Minibinder variants against a CheW-like domain-containing protein

The target is a CheW-like domain-containing protein from the Bacteroidota/Chlorobiota group.

Target sequence: MHNIDISDIDKIVLFNLDDLKYAFQLSAVERVVTSVEITPLPKAPDIVLGIVNYQGLIIPVIDIRKRFRLPTKELSLEAQFVIAKTSKRLIVIVVDSVSGVYELGKSQIVDSAEAFPYTVYLSGISKIDSNIVLITDLEKFLTNEEEKILAEIV

Starting binder sequence: QKEFSFEEYKKLAKILKKELKKGMGKKDGIVKAFKKLLKKLKKENNPMLMALAVRLIIAIIFKNIDDKEEVKKLLKDAKEVFKEVFKEQ

Backbone model:
Amino acid sequence: MHNIDISDIDKIVLFNLDDLKYAFQLSAVERVVTSVEITPLPKAPDIVLGIVNYQGLIIPVIDIRKRFRLPTKELSLEAQFVIAKTSKRLIVIVVDSVSGVYELGKSQIVDSAEAFPYTVYLSGISKIDSNIVLITDLEKFLTNEEEKILAEIV
Amino acid sequence: QKEFSFEEYKKLAKILKKELKKGMGKKDGIVKAFKKLLKKLKKENNPMLMALAVRLIIAIIFKNIDDKEEVKKLLKDAKEVFKEVFKEQ
Repeated sequence: MHNIDISDIDKIVLFNLDDLKYAFQLSAVERVVTSVEITPLPKAPDIVLGIVNYQGLIIPVIDIRKRFRLPTKELSLEAQFVIAKTSKRLIVIVVDSVSGVYELGKSQIVDSAEAFPYTVYLSGISKIDSNIVLITDLEKFLTNEEEKILAEIV
Repeated sequence: QKEFSFEEYKKLAKILKKELKKGMGKKDGIVKAFKKLLKKLKKENNPMLMALAVRLIIAIIFKNIDDKEEVKKLLKDAKEVFKEVFKEQ
């Protein structure tokens, strides 16, 4: 019997940081909103820009440029906030733009998920319209130590 | 450690990509180019450049090689080269 595993067909949210294309599973996304003022959180890990209040929920904002070791960029009015859910909490990711939702067939490369030291967050690589797209793992955006610190103050 | 502006980062990416592409055309050549680049970058001790080199080797392999098993092997080889360079002091 040949069964098609529905989990082999993923929808992803494609987003941009500068001219680089990244993605993660659509199922992790709660909402995309326009940028809002970030409230600083002095005791937070360095990777955390601060917090935002979303419908009464206090959500930490993750500096994914720092996590991805990309050049820093001042927050622009055109930036978008992606509210996403990890296994432990809601987080906000600041991105330059969200390009949309795409379906990935069976072309993900599983072995790239056994990460290099500087790209632990990668889970796969894909091509969309001849562009390389780096599939990321939201569970890797915060270390266990960073999660522990956040649990004590948020 | 030096942080680069976006324009400096783009320029460096072009330079590093060109260096890595010199290994194209031979089965093990791209991995050997990566090793040579890592040895240079290790001396600079700059995590941003190391992360850039890793992203570039992944992108080059994935973009230019259609055979999934060959891609997996080359990525594994590149990871092993990274380990070798950083075990040697």

All structures and binding outcomes described here come from computation, not from experiment.

Variant 1. The interaction made by the A59E variant is predicted to lose a great deal of strength against the starting design, which remains the baseline. Ala59, in the binder's third helix, only grazes Ile132 on a target strand, and glutamate does no more. Binder Phe82 picks up target Phe116, while binder Phe62 loses target Ser126. These shifts hardly explain the loss; the likelier cost is an unpaired charge beside a hydrophobic side chain.

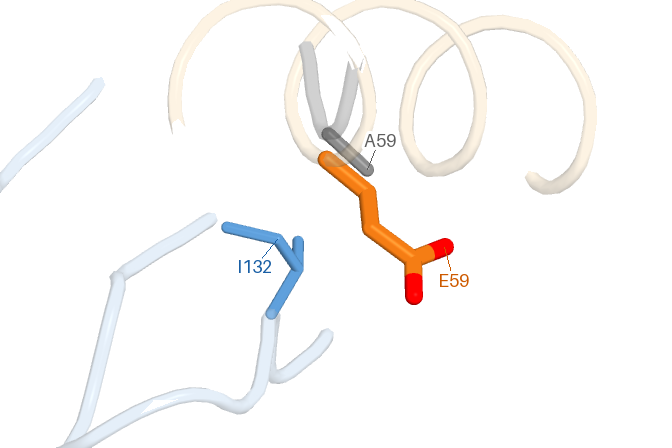
A59E near target Ile132, with the old binder laid onto the new pose, the old side chain in gray, the new one in orange and target residues in blue. Throughout, dashed lines are the polar contacts of just the one model drawn; the text goes by what most predictions agree on, which may be fewer bonds.

Variant 2. For F82M, predicted binding to the target is steady, and the baseline is unchanged. Phe82, in the binder's fourth helix, rests against Pro117 and Tyr118 of a target loop. Methionine reaches both, so a flexible nonpolar chain seems able to stand in for the ring.

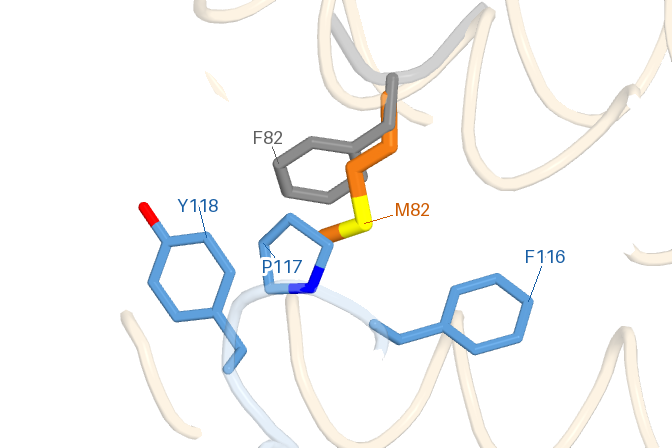
F82M with target Phe116, Pro117 and Tyr118.

Variant 3. Carrying F82L, the modelled complex appears about as stable as the baseline, and the substitution is not kept. Leucine holds on to target Pro117 but gives up Tyr118, which binder Phe86 now contacts. Binder Lys68 also gains target Val110, and binder Ala78 loses target Phe116. Position 82 apparently accepts several hydrophobic shapes.

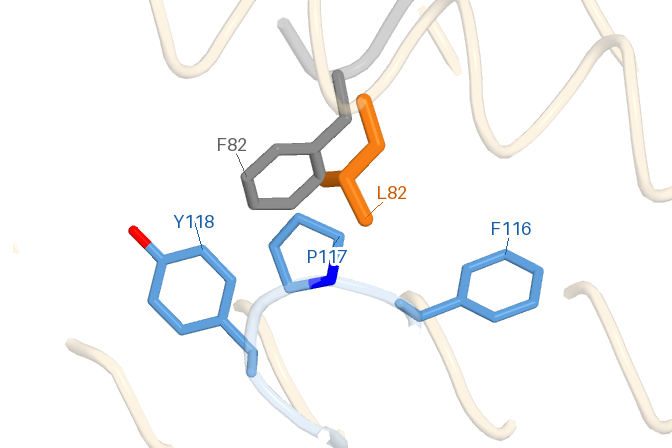
F82L with target Phe116, Pro117 and Tyr118.

Variant 4. The I58D substitution sharply reduces predicted affinity for the target and is dropped. Ile58, in the binder's third helix, lies against target Phe116 and Ile125. With aspartate, the binder cannot be placed reliably, so there are no new contacts to read. Trading a hydrophobic side chain for a short, charged one probably removes packing and adds the cost of stripping water from a carboxylate.

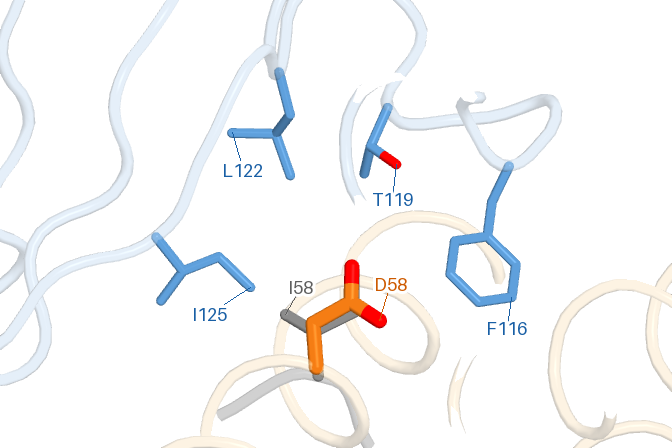
I58D, with the variant laid onto the earlier design's pose, beside target Phe116, Thr119, Leu122 and Ile125.

Variant 5. The substitutions are A13Q and V54I, and predicted binding improves. In the binder's first helix, Ala13 has no consistent partner, whereas glutamine just reaches target Asp19. In the third helix, Val54 contacts target Phe116 and Thr119, and the longer isoleucine adds Tyr118. Binder Met48 also gains target Leu70. Fuller packing against the aromatic loop is a plausible cause, but neither substitution is tested alone. Both enter the baseline.

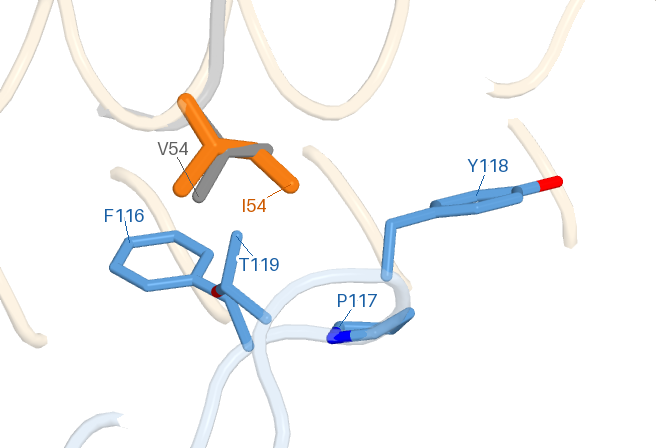
V54I with target Phe116, Pro117, Tyr118 and Thr119.

Variant 6. With K68T, the binder is expected to bind about as strongly, so the baseline keeps its lysine. Lys68, in the binder's fourth helix, skims target Ser107, Gln108 and Ile109, and threonine only brushes target Val110. Such light contact suggests that little depends on this side chain's length or charge.

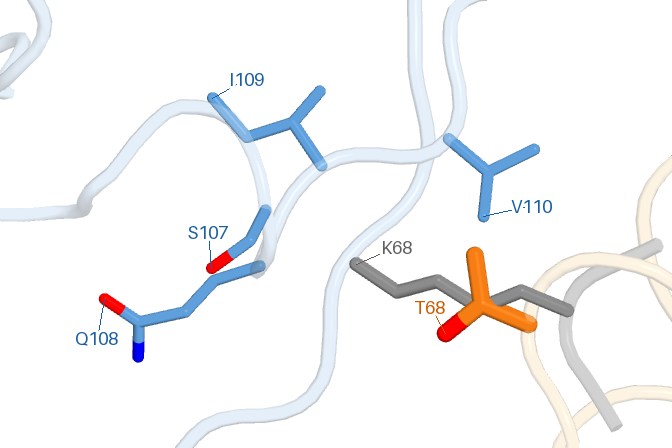
K68T with target Ser107, Gln108, Ile109 and Val110.

Variant 7. The interaction made by the variant with A59V and A78G is predicted to gain strength over the baseline. Valine turns the glancing contact with target Ile132 into real packing, and a nonpolar group should suit this spot better than glutamate does. Glycine, in the binder's fourth helix, largely releases target Phe116, which binder Phe34 from the second helix now meets. Binder Arg55 gains a hydrogen bond to target Tyr121, while binder Met48 loses target Leu70 and Pro71. The gain cannot be assigned to either substitution, and both are carried forward.

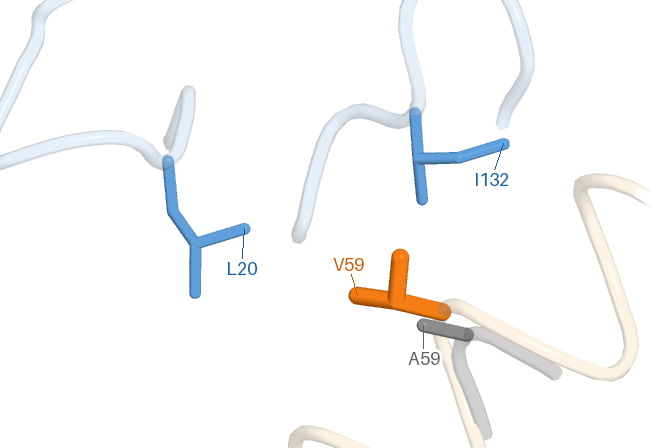
A59V with target Leu20 and Ile132.

Variant 8. For F6L with K63A, computed binding is steady, and neither is kept. At position 6 in the binder's first helix, phenylalanine and leucine alike sit loosely by target Asp18, Arg65 and Pro71. At position 63 in the third helix, alanine preserves the lysine's contact with target Ile132. Neighboring binder Phe62 adds packing against target Ser126 and Lys127. In this setting, the smaller side chains seem to do much the same work.

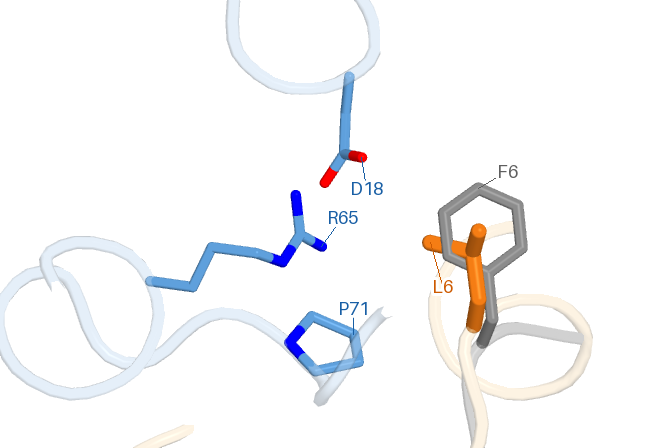
F6L with target Asp18, Arg65 and Pro71.

Variant 9. Carrying A51S and L75M, the modelled complex appears as stable as the baseline, which stays as it is. Serine, in the binder's third helix, keeps the alanine's contact with target Arg69 and adds a hydrogen bond to the backbone of target Phe68. In the fourth helix, Leu75 lightly touches target Val110, Phe116 and Ile125, while methionine grazes only Ile125. Binder Phe82 gains target Phe116, and binder Lys72 loses target Val110. The new hydrogen bond may merely replace one to water, or the changes may cancel.

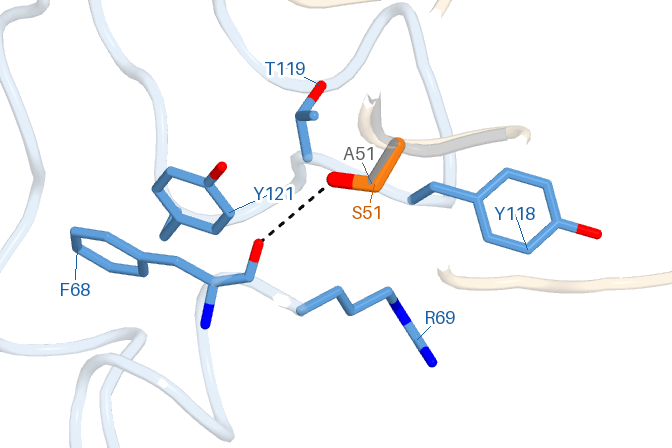
A51S with target Phe68, Arg69, Tyr118, Thr119 and Tyr121.

Variant 10. Together, P47D and R55Y greatly reduce predicted affinity, and both are dropped. Pro47, early in the binder's third helix, sits against target Arg69 and Tyr118; aspartate offers only a hydrogen bond to Tyr118. Arg55, in the same helix, contacts target Leu134 and hydrogen-bonds to target Tyr121 and the Phe68 backbone. Tyrosine replaces these with packing against target Tyr22, Phe68, Leu70 and Thr119 and a hydrogen bond to the Tyr118 backbone.

Among other shifts, binder Gln13 loses a hydrogen bond to target Asp19, and binder Ile54 loses target Thr119. The new packing may fail to repay the arginine's polar bonds, though P47D could also be responsible.

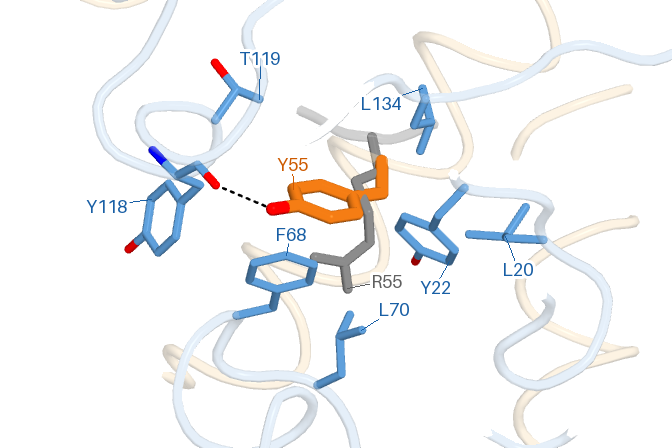
R55Y with target Leu20, Tyr22, Phe68, Leu70, Tyr118, Thr119 and Leu134.

Variant 11. The substitution is F62G, and predicted binding improves, making this the baseline. Phe62, late in the binder's third helix, lies against target Val110, Ile125 and Ile132, and its backbone hydrogen-bonds to target Lys127. Glycine gives up the packing but keeps that bond. The backbone of binder Lys63 now bonds to Lys127 too, binder Arg55 meets target Leu20, and binder Lys79 hydrogen-bonds to target Ser112. Removing the ring probably lets the helix settle closer to the target's strands.

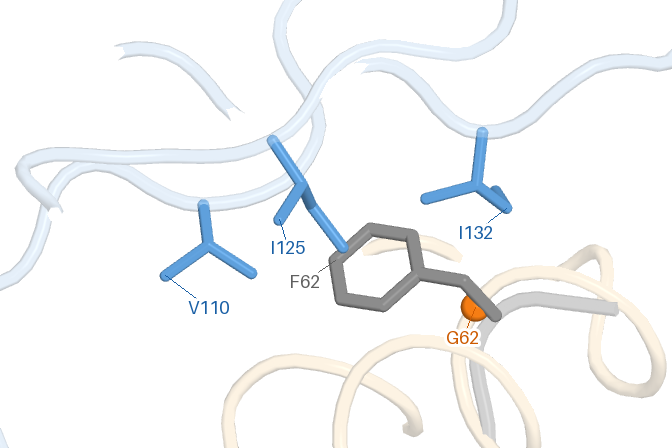
F62G with target Val110, Ile125 and Ile132.

Variant 12. With L75I, the binder is expected to bind far less strongly, and the baseline keeps leucine. Leu75 now rests against target Val110, but the isoleucine variant has no dependable bound arrangement. Unlike leucine and the methionine tolerated earlier, isoleucine branches next to the backbone, which may crowd the interface or strain the helix. There are no contacts to confirm this.

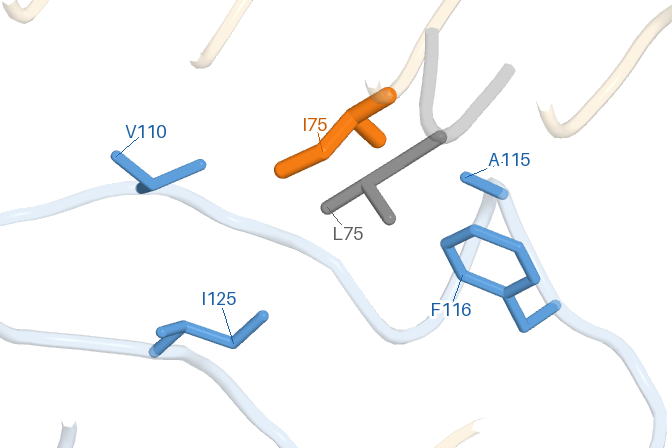
L75I with target Val110, Ala115, Phe116 and Ile125.

Variant 13. The interaction made by the variant with P47E and K63A is predicted to lose much of the baseline's strength, so the pair is dropped. Glutamate forms a salt bridge with target Arg69 and stays against target Tyr118. Ala63 lacks the backbone hydrogen bond to target Lys127 and only skims that residue and Ile132, while binder Ile58 loses target Ile125. The third helix seems to sit less snugly, but this variant alone cannot show which substitution is responsible.

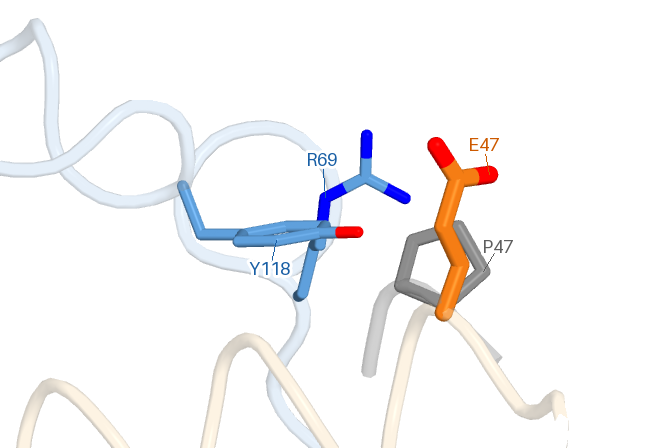
P47E, in the variant that also carries K63A, with target Arg69 and Tyr118.

Variant 14. For P47E alone, predicted binding is steady, and the baseline keeps proline. Glutamate retains the contacts with target Arg69 and Tyr118 and adds the Arg69 salt bridge, whose benefit may be offset by lost hydration. This points to K63A, alone or in combination, as the cause of the previous loss. K63A is tolerated in variant 8, where Phe62 is present, so the lysine may matter only in the arrangement adopted with Gly62.

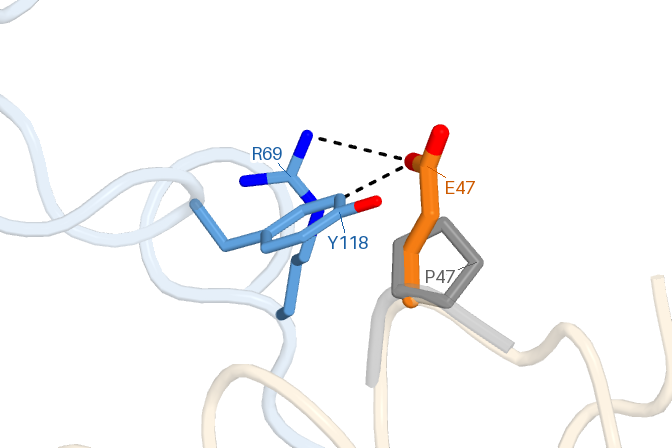
P47E alone with target Arg69 and Tyr118.

Variant 15. Carrying G62Y, the modelled complex appears far less stable than the baseline, and glycine stays. Tyrosine spreads over target Val110, Ile125, Ser126, Lys127 and Ile132, but the backbone hydrogen bonds from binder positions 62 and 63 to Lys127 disappear. As with phenylalanine, a ring here probably holds the helix away from the target despite its added contacts.

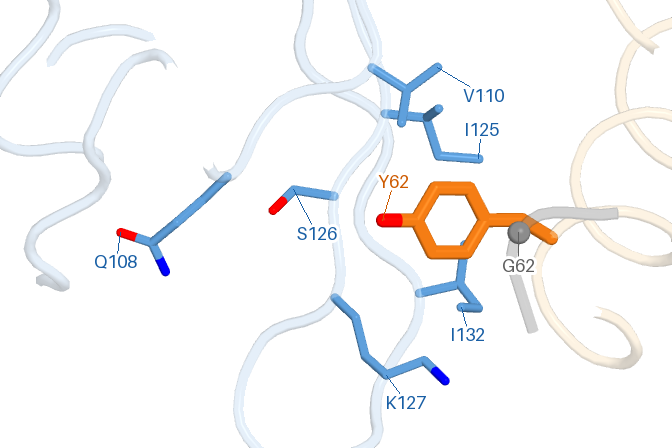
G62Y with target Gln108, Val110, Ile125, Ser126, Lys127 and Ile132.

The best design is variant 11, which carries A13Q, V54I, A59V, F62G and A78G. It is predicted to bind far better than the starting design, with a confidently modelled interface.

Final binder sequence: QKEFSFEEYKKLQKILKKELKKGMGKKDGIVKAFKKLLKKLKKENNPMLMALAIRLIIVIIGKNIDDKEEVKKLLKDGKEVFKEVFKEQ

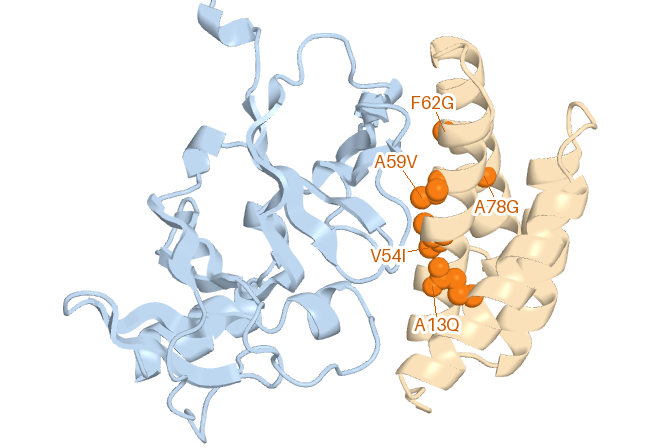
The final complex, with the target in pale blue, the binder in pale orange and side chains that differ from the start as orange spheres.

Against this target, the predictions favor an interface carried by the binder's third helix, with support from the fourth. They favor hydrophobic Ile54, Ile58 and Val59 against the target's Phe116 loop, Ile125 and Ile132, although Ile54 and Val59 are tested only alongside other substitutions. Binder Arg55 appears worth keeping for its hydrogen bonds to target Phe68 and Tyr121. Glycine at 62 with lysine at 63 suits a close backbone approach to target Lys127. In the fourth helix, leucine at 75 serves target Val110, and position 82 accepts phenylalanine, methionine or leucine beside target Pro117.

The predictions disfavor acidic side chains at binder positions 58 and 59, aromatic rings at 62, isoleucine at 75, and probably alanine at 63 once Gly62 is present. Added polar contacts from positions 47 and 51 bring no computed gain in the variants tried.